# Minibinder mutations against a DksA C4-type domain-containing protein

The target was a DksA C4-type domain-containing protein from Actinomycetota, possibly a single domain of it.

Target sequence: MDDPFDHIRARFSRLYEPYISIGKGWYPLLLELDAELTTIDPDLRYAQIKEKWGELRVYTTSDIDVVRAAIHRAEAKSRITCESCGAAGSMCKRGSWYRTLCESCAAESNYVPHQAR

Starting binder sequence: SNVNAEELFEEYKKIIKEHMRELKEDPNIDPHPYIRAYVAIYERGEEYVAGNPELWRELKELLKEYKELILRH

Backbone model:
């Protein structure tokens, strides 16, 4: 794999496959979240890290409120960050598929703004 | 620990089946509680049920189905 997430994969629960399936535009969001979570709870284990309905989704085995809040902030940032390139973005749609993308990345992949004109 | 493996297996089977029903009924339910329950049940089963290989095999099959539903959410 050619992404910077070997250390994050090592933190997955052994009971979940360490799949990380997000676009490069969200790599800094995930790396920053992981650094924050490491400070809050160094024993934390990941269960899933994915894109769903155009948003970053991070699930862990922790139920600590501070962890949950940190994850929610990163997920909120993902709703305004182009998943492809990291520029400012918004919800876009292609058929039944949702992505958060900037205008140029949306055009390249035939996505249109979700709040369709 | 003096936990009865068969009693614990029956308890976990009941919990897993109820959780799977909830997951099937609401495709938008927050999966976090189920993610945590899956791990807890697996680890407790490994510790207290695995000494009975037949019960452990059956519990793992239930856990596999449960995890597959969680991952769809």

All structures and outcomes described here were computed, not measured, and real binding may differ.

## Helices 2 and 3 and the target's Leu15–Tyr16 loop

Design 1, Y42W/K67W/L71W, sharply decreased predicted affinity relative to the starting binder, which remained the working design. Binder Tyr42 had rested against target Leu15, and Leu71 against Tyr16 and Gln48. Binder Lys67 had touched Tyr16, hydrogen-bonded to the Leu15 backbone and formed a salt bridge with Glu17. The variant could not be placed reliably, so crowding by three tryptophans is only a possible explanation.

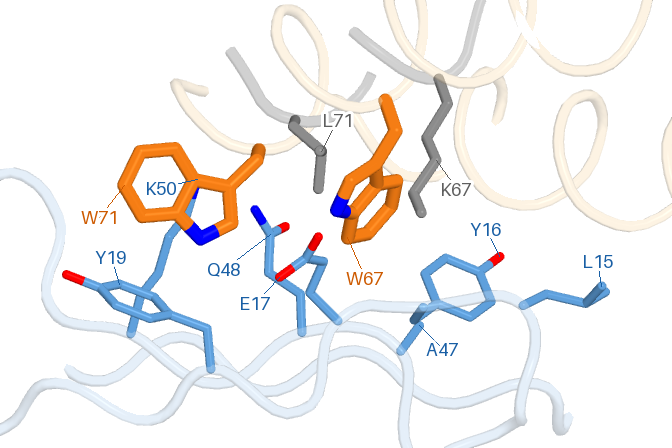
L71W and K67W near target Leu15, Tyr16, Glu17 and Gln48, with old side chains in gray, new ones in orange and target residues in blue. These views use one predicted model apiece and draw its polar contacts as dashes; the text goes by what most predictions agree on, which may be fewer bonds.

In design 2, P31Y/R36Y/V39H was predicted to destabilize the complex severely. Binder Pro31 had lain against target Tyr59, Arg36 against Thr61 and Asp63, and Val39 against Leu15 and Tyr16. No dependable binding mode emerged. Aromatic rings may have been too bulky for the close-fitting sites of proline and valine.

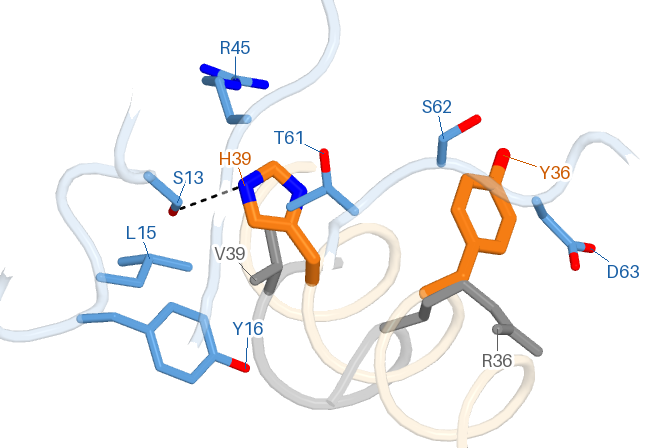
V39H and R36Y with target Leu15, Tyr16, Thr61 and Asp63.

Design 3 carried P31D/I35L/Y42K/I70S and was predicted to diminish binding greatly. Binder Ile35 had contacted target Tyr16 and Tyr59, while Ile70 only grazed Tyr16 and Gln48. The mutations also put charges where Pro31 and Tyr42 had covered target Tyr59 and Leu15. Lost nonpolar contact is a plausible cause, although the variant's position was too uncertain to confirm it.

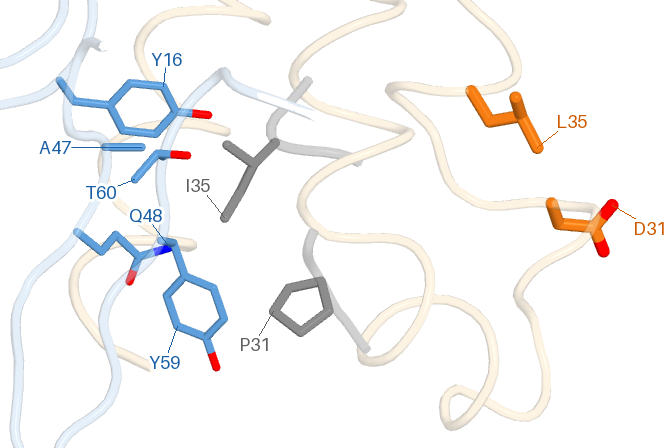
P31D and I35L, overlaid on the earlier design's pose, near target Tyr16, Gln48 and Tyr59.

With I35A/E46A/K67R, design 4, predicted affinity fell steeply. Alanine shortened the binder side chain between target Tyr16 and Tyr59, and removed the carboxylate with which Glu46 had paired with target Arg14. Arginine preserved the positive charge at binder position 67, but no credible complex was obtained to show whether it still reached target Glu17.

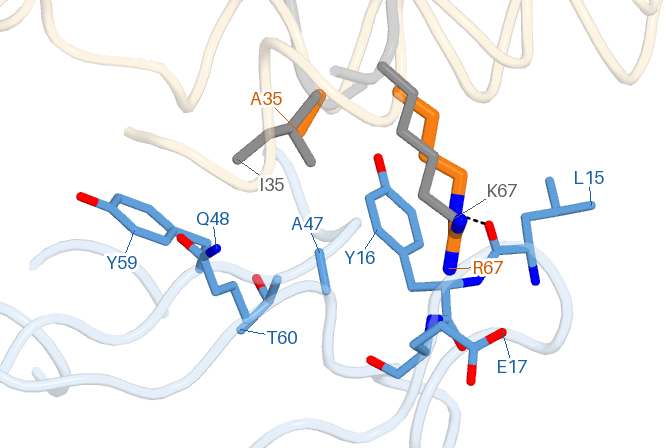
K67R and I35A beside target Leu15, Tyr16, Glu17 and Tyr59.

Design 5, I35F/Y38L/V39M/K67M, was also predicted to weaken binding greatly. All four original binder residues had touched target Tyr16, and Tyr38 and Val39 had also shared Leu15. The replacements were all hydrophobic, yet the model found no convincing arrangement, suggesting that nonpolar character alone was not enough at this patch.

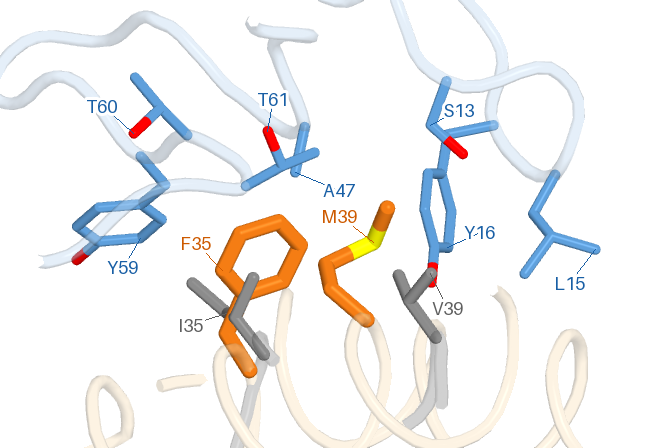
I35F and V39M among target Leu15, Tyr16, Tyr59 and Thr61.

N28L/P31S/I35V in design 6 produced a large decrease in predicted affinity. Binder Asn28, in a loop, had only brushed target Trp53, whereas Pro31 and Ile35 both met Tyr59. Serine and valine offer less nonpolar surface to that ring, which may have mattered, but the new contacts could not be established.

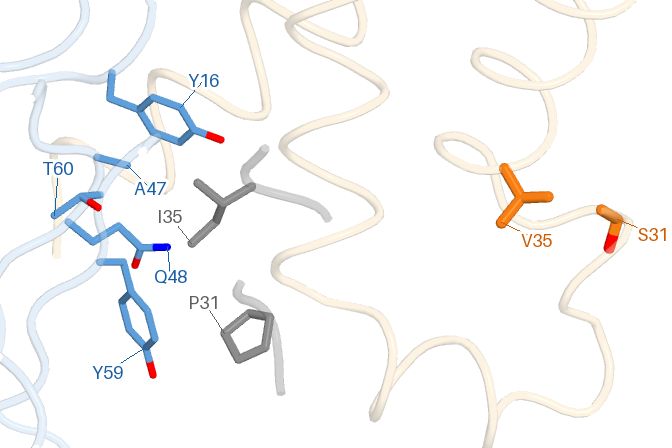
I35V and P31S, superimposed on the earlier design's pose, with target Tyr16 and Tyr59.

## The binder's C-terminal region

Design 7, H73A, increased predicted affinity and became the working design. The binder's terminal residue hydrogen-bonded through its backbone to target Lys52 both before and after the mutation. The histidine ring was therefore dispensable for that bond, although the contacts did not explain why alanine was preferred.

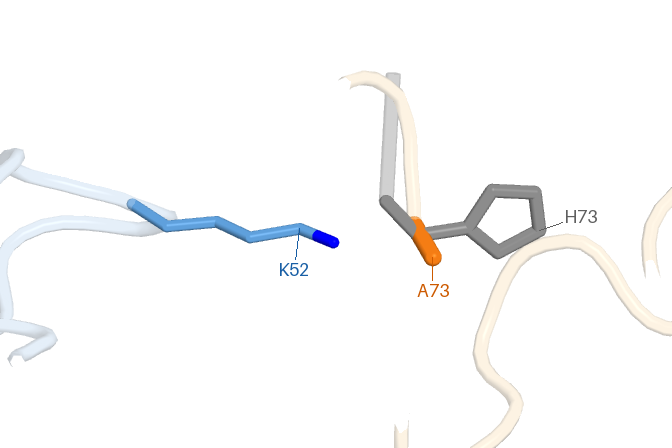
H73A next to target Lys52.

Design 8 added P31H/E46Q/K67A/R72K and was predicted to destabilize the complex strongly. Binder Arg72 had made only marginal contact with target Lys52, and Pro31 had rested on Tyr59. The mutations at 46 and 67 removed the charges that paired with target Arg14 and Glu17. Losing both salt bridges may have contributed, but no trustworthy pose was available.

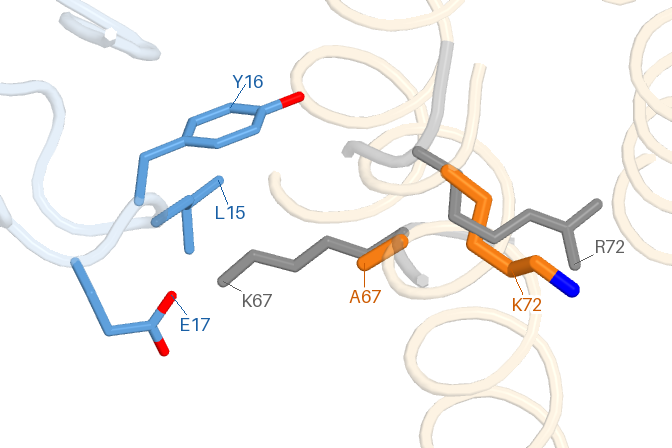
K67A and R72K, overlaid on the earlier design's pose, with target Leu15, Tyr16 and Glu17.

K67L alone, design 9, was predicted to diminish binding greatly. The binder's new leucine kept the contact with target Tyr16 but lost the hydrogen bond to the Leu15 backbone and the salt bridge with Glu17. In this background, the lysine's amino group evidently supplied something that nonpolar contact could not replace.

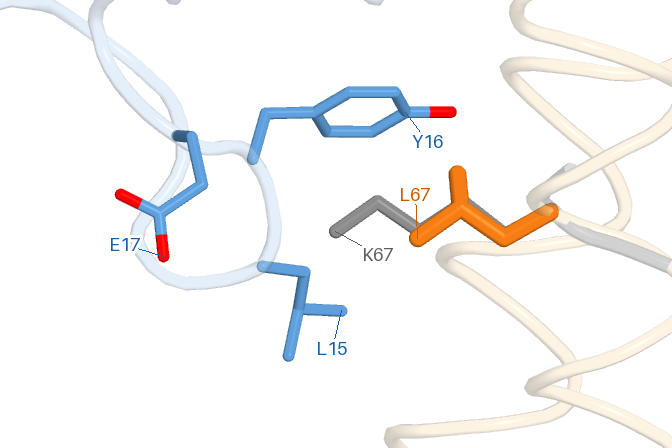
K67L facing target Leu15, Tyr16 and Glu17.

## Helices 1 and 2 and the target's Tyr59–Asp63 segment

Design 10, H32N, left predicted affinity essentially unchanged and was not retained. Binder His32 had leaned on target Tyr59, whereas asparagine only skimmed Tyr59 and Thr60. The histidine's contact with the tyrosine thus appeared to contribute little.

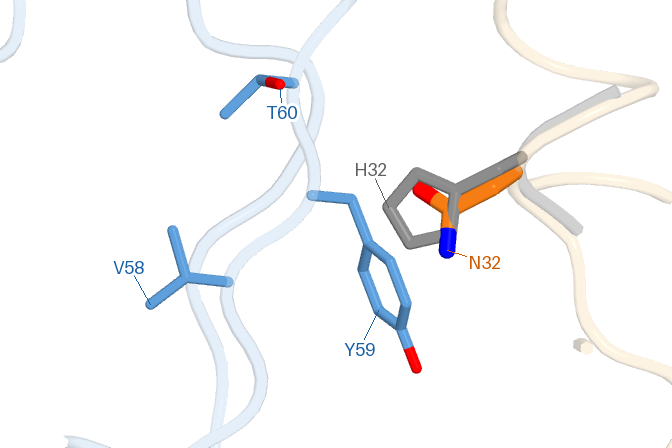
H32N alongside target Val58, Tyr59 and Thr60.

M20K in design 11 had no appreciable effect on predicted binding, and design 7 remained the working design. Neither methionine nor lysine at this position in binder helix 1 contacted the target consistently. Elsewhere, binder Arg36 gained a hydrogen bond to the backbone of target Ser62, without evident benefit.

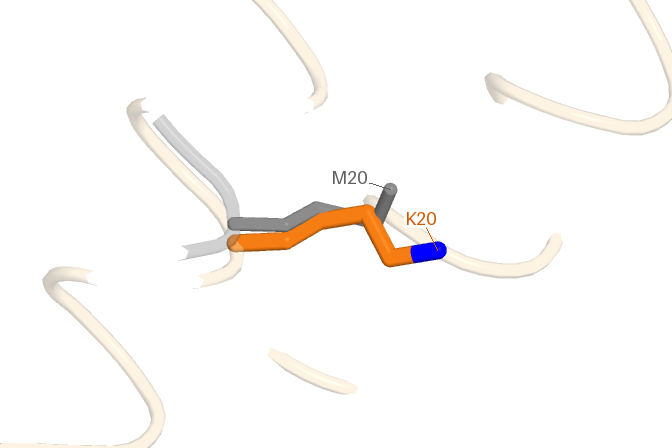
M20K, with no target residue near enough to be drawn.

Design 12, E7K/R36T/E47K, was predicted to boost binding, and all three mutations were carried forward. Binder Arg36 had touched target Thr61 and Asp63 but also lay near the like-charged Arg68, while threonine touched only Thr61. Binder positions 7 and 47 had no persistent target contact before or after. Relief of local repulsion or the shift in overall charge could have helped, but the mutations were not tested separately.

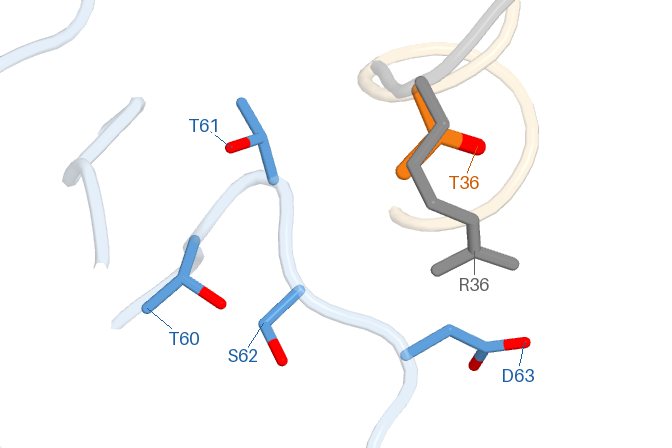
R36T near target Thr60, Thr61, Ser62 and Asp63.

## The central contacts and the loop before helix 2

For design 13, T36S/Y38Q/L71S/R72S, predicted affinity dropped far below that of the new working design. Binder Thr36 had contacted target Thr61, Tyr38 had covered Leu15 and Tyr16, and Leu71 had met Tyr16 and Gln48. The backbones of binder residues 71 and 72 had bonded to target Lys50 and Lys52. The variant had no well-defined placement, perhaps because smaller polar side chains stripped away much of the packing around Tyr16.

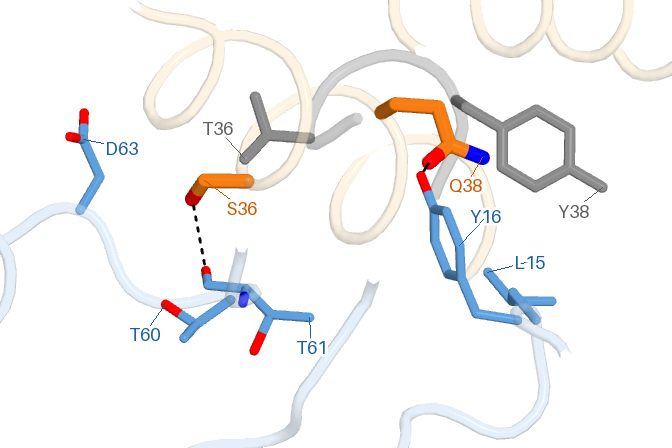
T36S and Y38Q with target Leu15, Tyr16, Thr61 and Asp63.

Design 14, H32G/I35D/T36R/K67L, was predicted to stabilize the complex and replaced design 12 as the working design. Binder Ile35 had touched target Tyr16, Ala47 and Tyr59, with a backbone hydrogen bond to Tyr16. Asp35 gave up the Tyr59 contact but stayed against Tyr16 and Ala47, and hydrogen-bonded to both Tyr16 and Gln48. A carboxylate can suit such a site because the tyrosine hydroxyl and glutamine amide are both hydrogen-bond donors.

There were also losses. In design 12, binder His32 had bonded to the backbone of target Thr60 and Ser62 and touched Asp63, whereas glycine merely grazed Tyr59. Binder Leu67 again kept only the Tyr16 contact, and Arg72 lost its backbone bond to target Lys52. The restored Arg36 returned to target Thr61 and Asp63, still near Arg68, and binder Val39 gained contact with Thr61.

Because K67L had been strongly unfavorable in design 9, its effect was either offset here or dependent on the surrounding sequence. The Asp35 hydrogen bonds are a plausible source of the gain, though no variant isolated them.

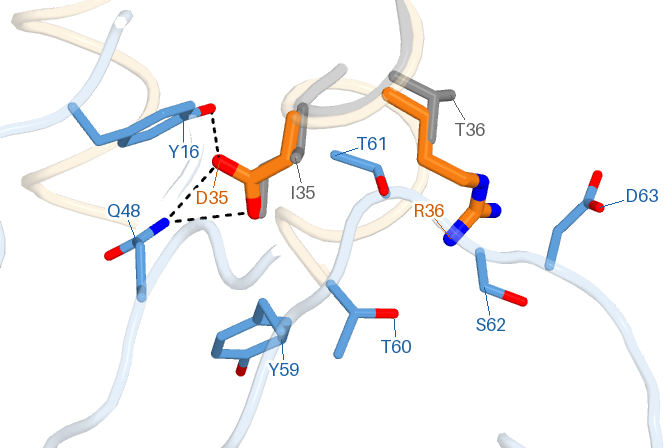
I35D and T36R with target Tyr16, Gln48, Tyr59, Thr61 and Asp63.

Design 15, N28Q/D30Y/P31T/L71Q, was predicted to diminish binding substantially. In the binder loop, Asn28 had made only glancing contact with target Lys52 and Trp53, and Asp30 with Tyr59. Binder Pro31 and Leu71 had firmer contacts, with Tyr59 and with Tyr16 and Gln48 respectively. Making these two residues polar may have been the greater cost, but the variant's binding mode was unresolved.

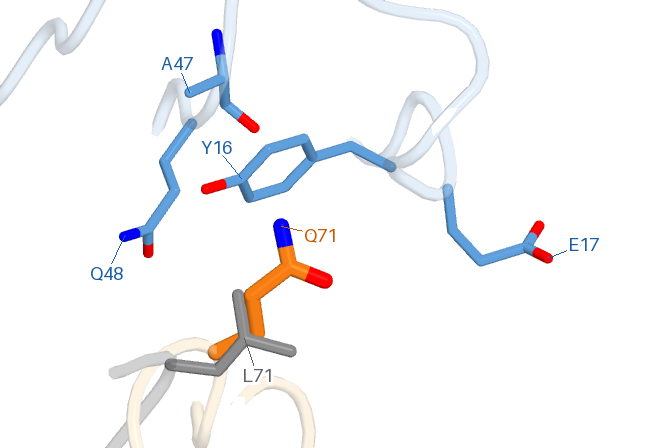
L71Q, superimposed on the earlier design's pose, near target Tyr16, Glu17, Ala47 and Gln48.

A large decrease in predicted affinity followed N28Y/Y38V/V39I in design 16. Binder Asn28 was peripheral, but Tyr38 had spanned target Leu15 and Tyr16, and Val39 had sat against Leu15 and Thr61. Shrinking one side chain while enlarging its neighbor may have spoiled the fit around Leu15, although no reliable structure showed this.

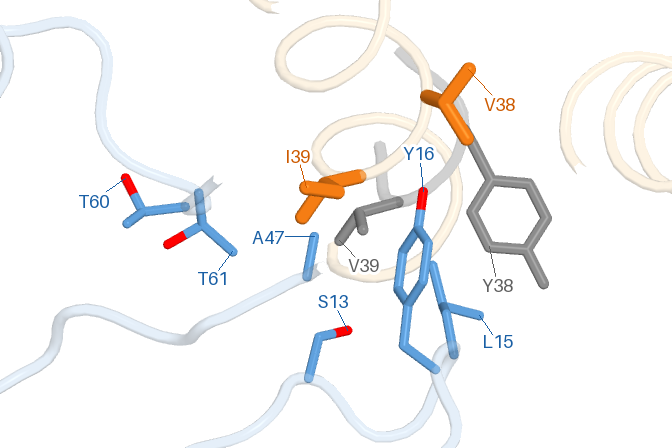
V39I and Y38V around target Leu15, Tyr16 and Thr61.

With P27W, design 17, predicted affinity stayed about level, and the mutation was not kept. Binder Pro27 had lightly touched target Lys52, while tryptophan made no lasting contact at all. Binder Arg36 gained a salt bridge with target Asp63, but as in design 11, an extra polar contact from this arginine brought no clear gain.

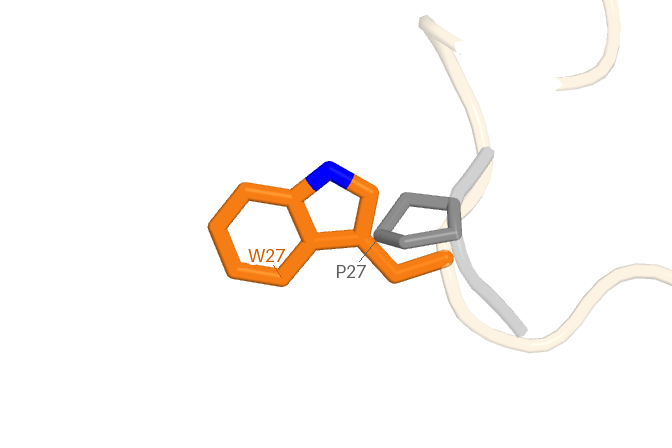
P27W, with no target residue within drawing range.

## The interface as a whole

Design 14 was the best overall, with a confidently modelled interface and far higher predicted affinity than the starting binder. It carried E7K/H32G/I35D/E47K/K67L/H73A, with position 36 back at its original arginine.

Final binder sequence: SNVNAEKLFEEYKKIIKEHMRELKEDPNIDPGPYDRAYVAIYERGEKYVAGNPELWRELKELLKEYLELILRA

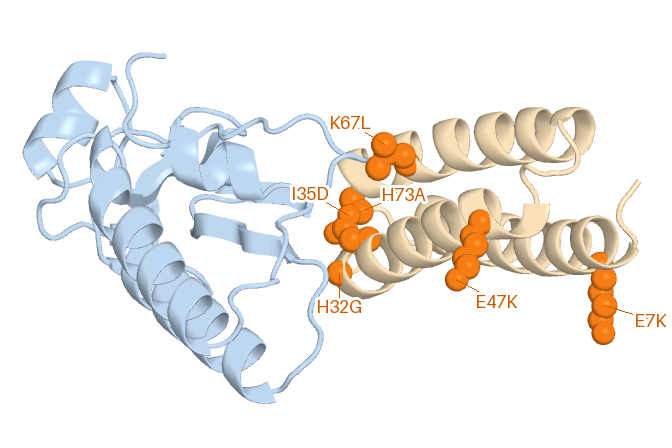
The whole final complex, with the target in pale blue, the binder in pale orange and side chains that differ from the start as orange spheres.

The predictions favored a binder that surrounds target Leu15 and Tyr16 with closely fitted side chains: aromatic Tyr38 and Tyr42, small Val39, and aliphatic Leu71. Binder Pro31 provided a compact nonpolar contact with target Tyr59, and acidic Glu46 paired with Arg14. Every design that altered one of these six binder positions fared much worse, although always with other mutations present.

At binder position 35, the favored design had an aspartate hydrogen-bonding to target Tyr16 and Gln48. Position 67 depended on context: lysine was strongly preferred in the direct comparison, and leucine was accepted only alongside other mutations. Position 36 accommodated arginine or threonine against target Thr61. At the C-terminus, the backbones of binder Leu71 and Ala73 bonded to the target strand at Lys50 and Lys52, and alanine was preferred to histidine at 73.

The predictions argued against loading the Leu15–Tyr16 patch with bulkier side chains, trimming or adding polarity to several of its nonpolar contacts at once, and removing the Lys67 amino group on its own. The single mutations tried at binder positions 20, 27 and 32 made little difference to predicted binding.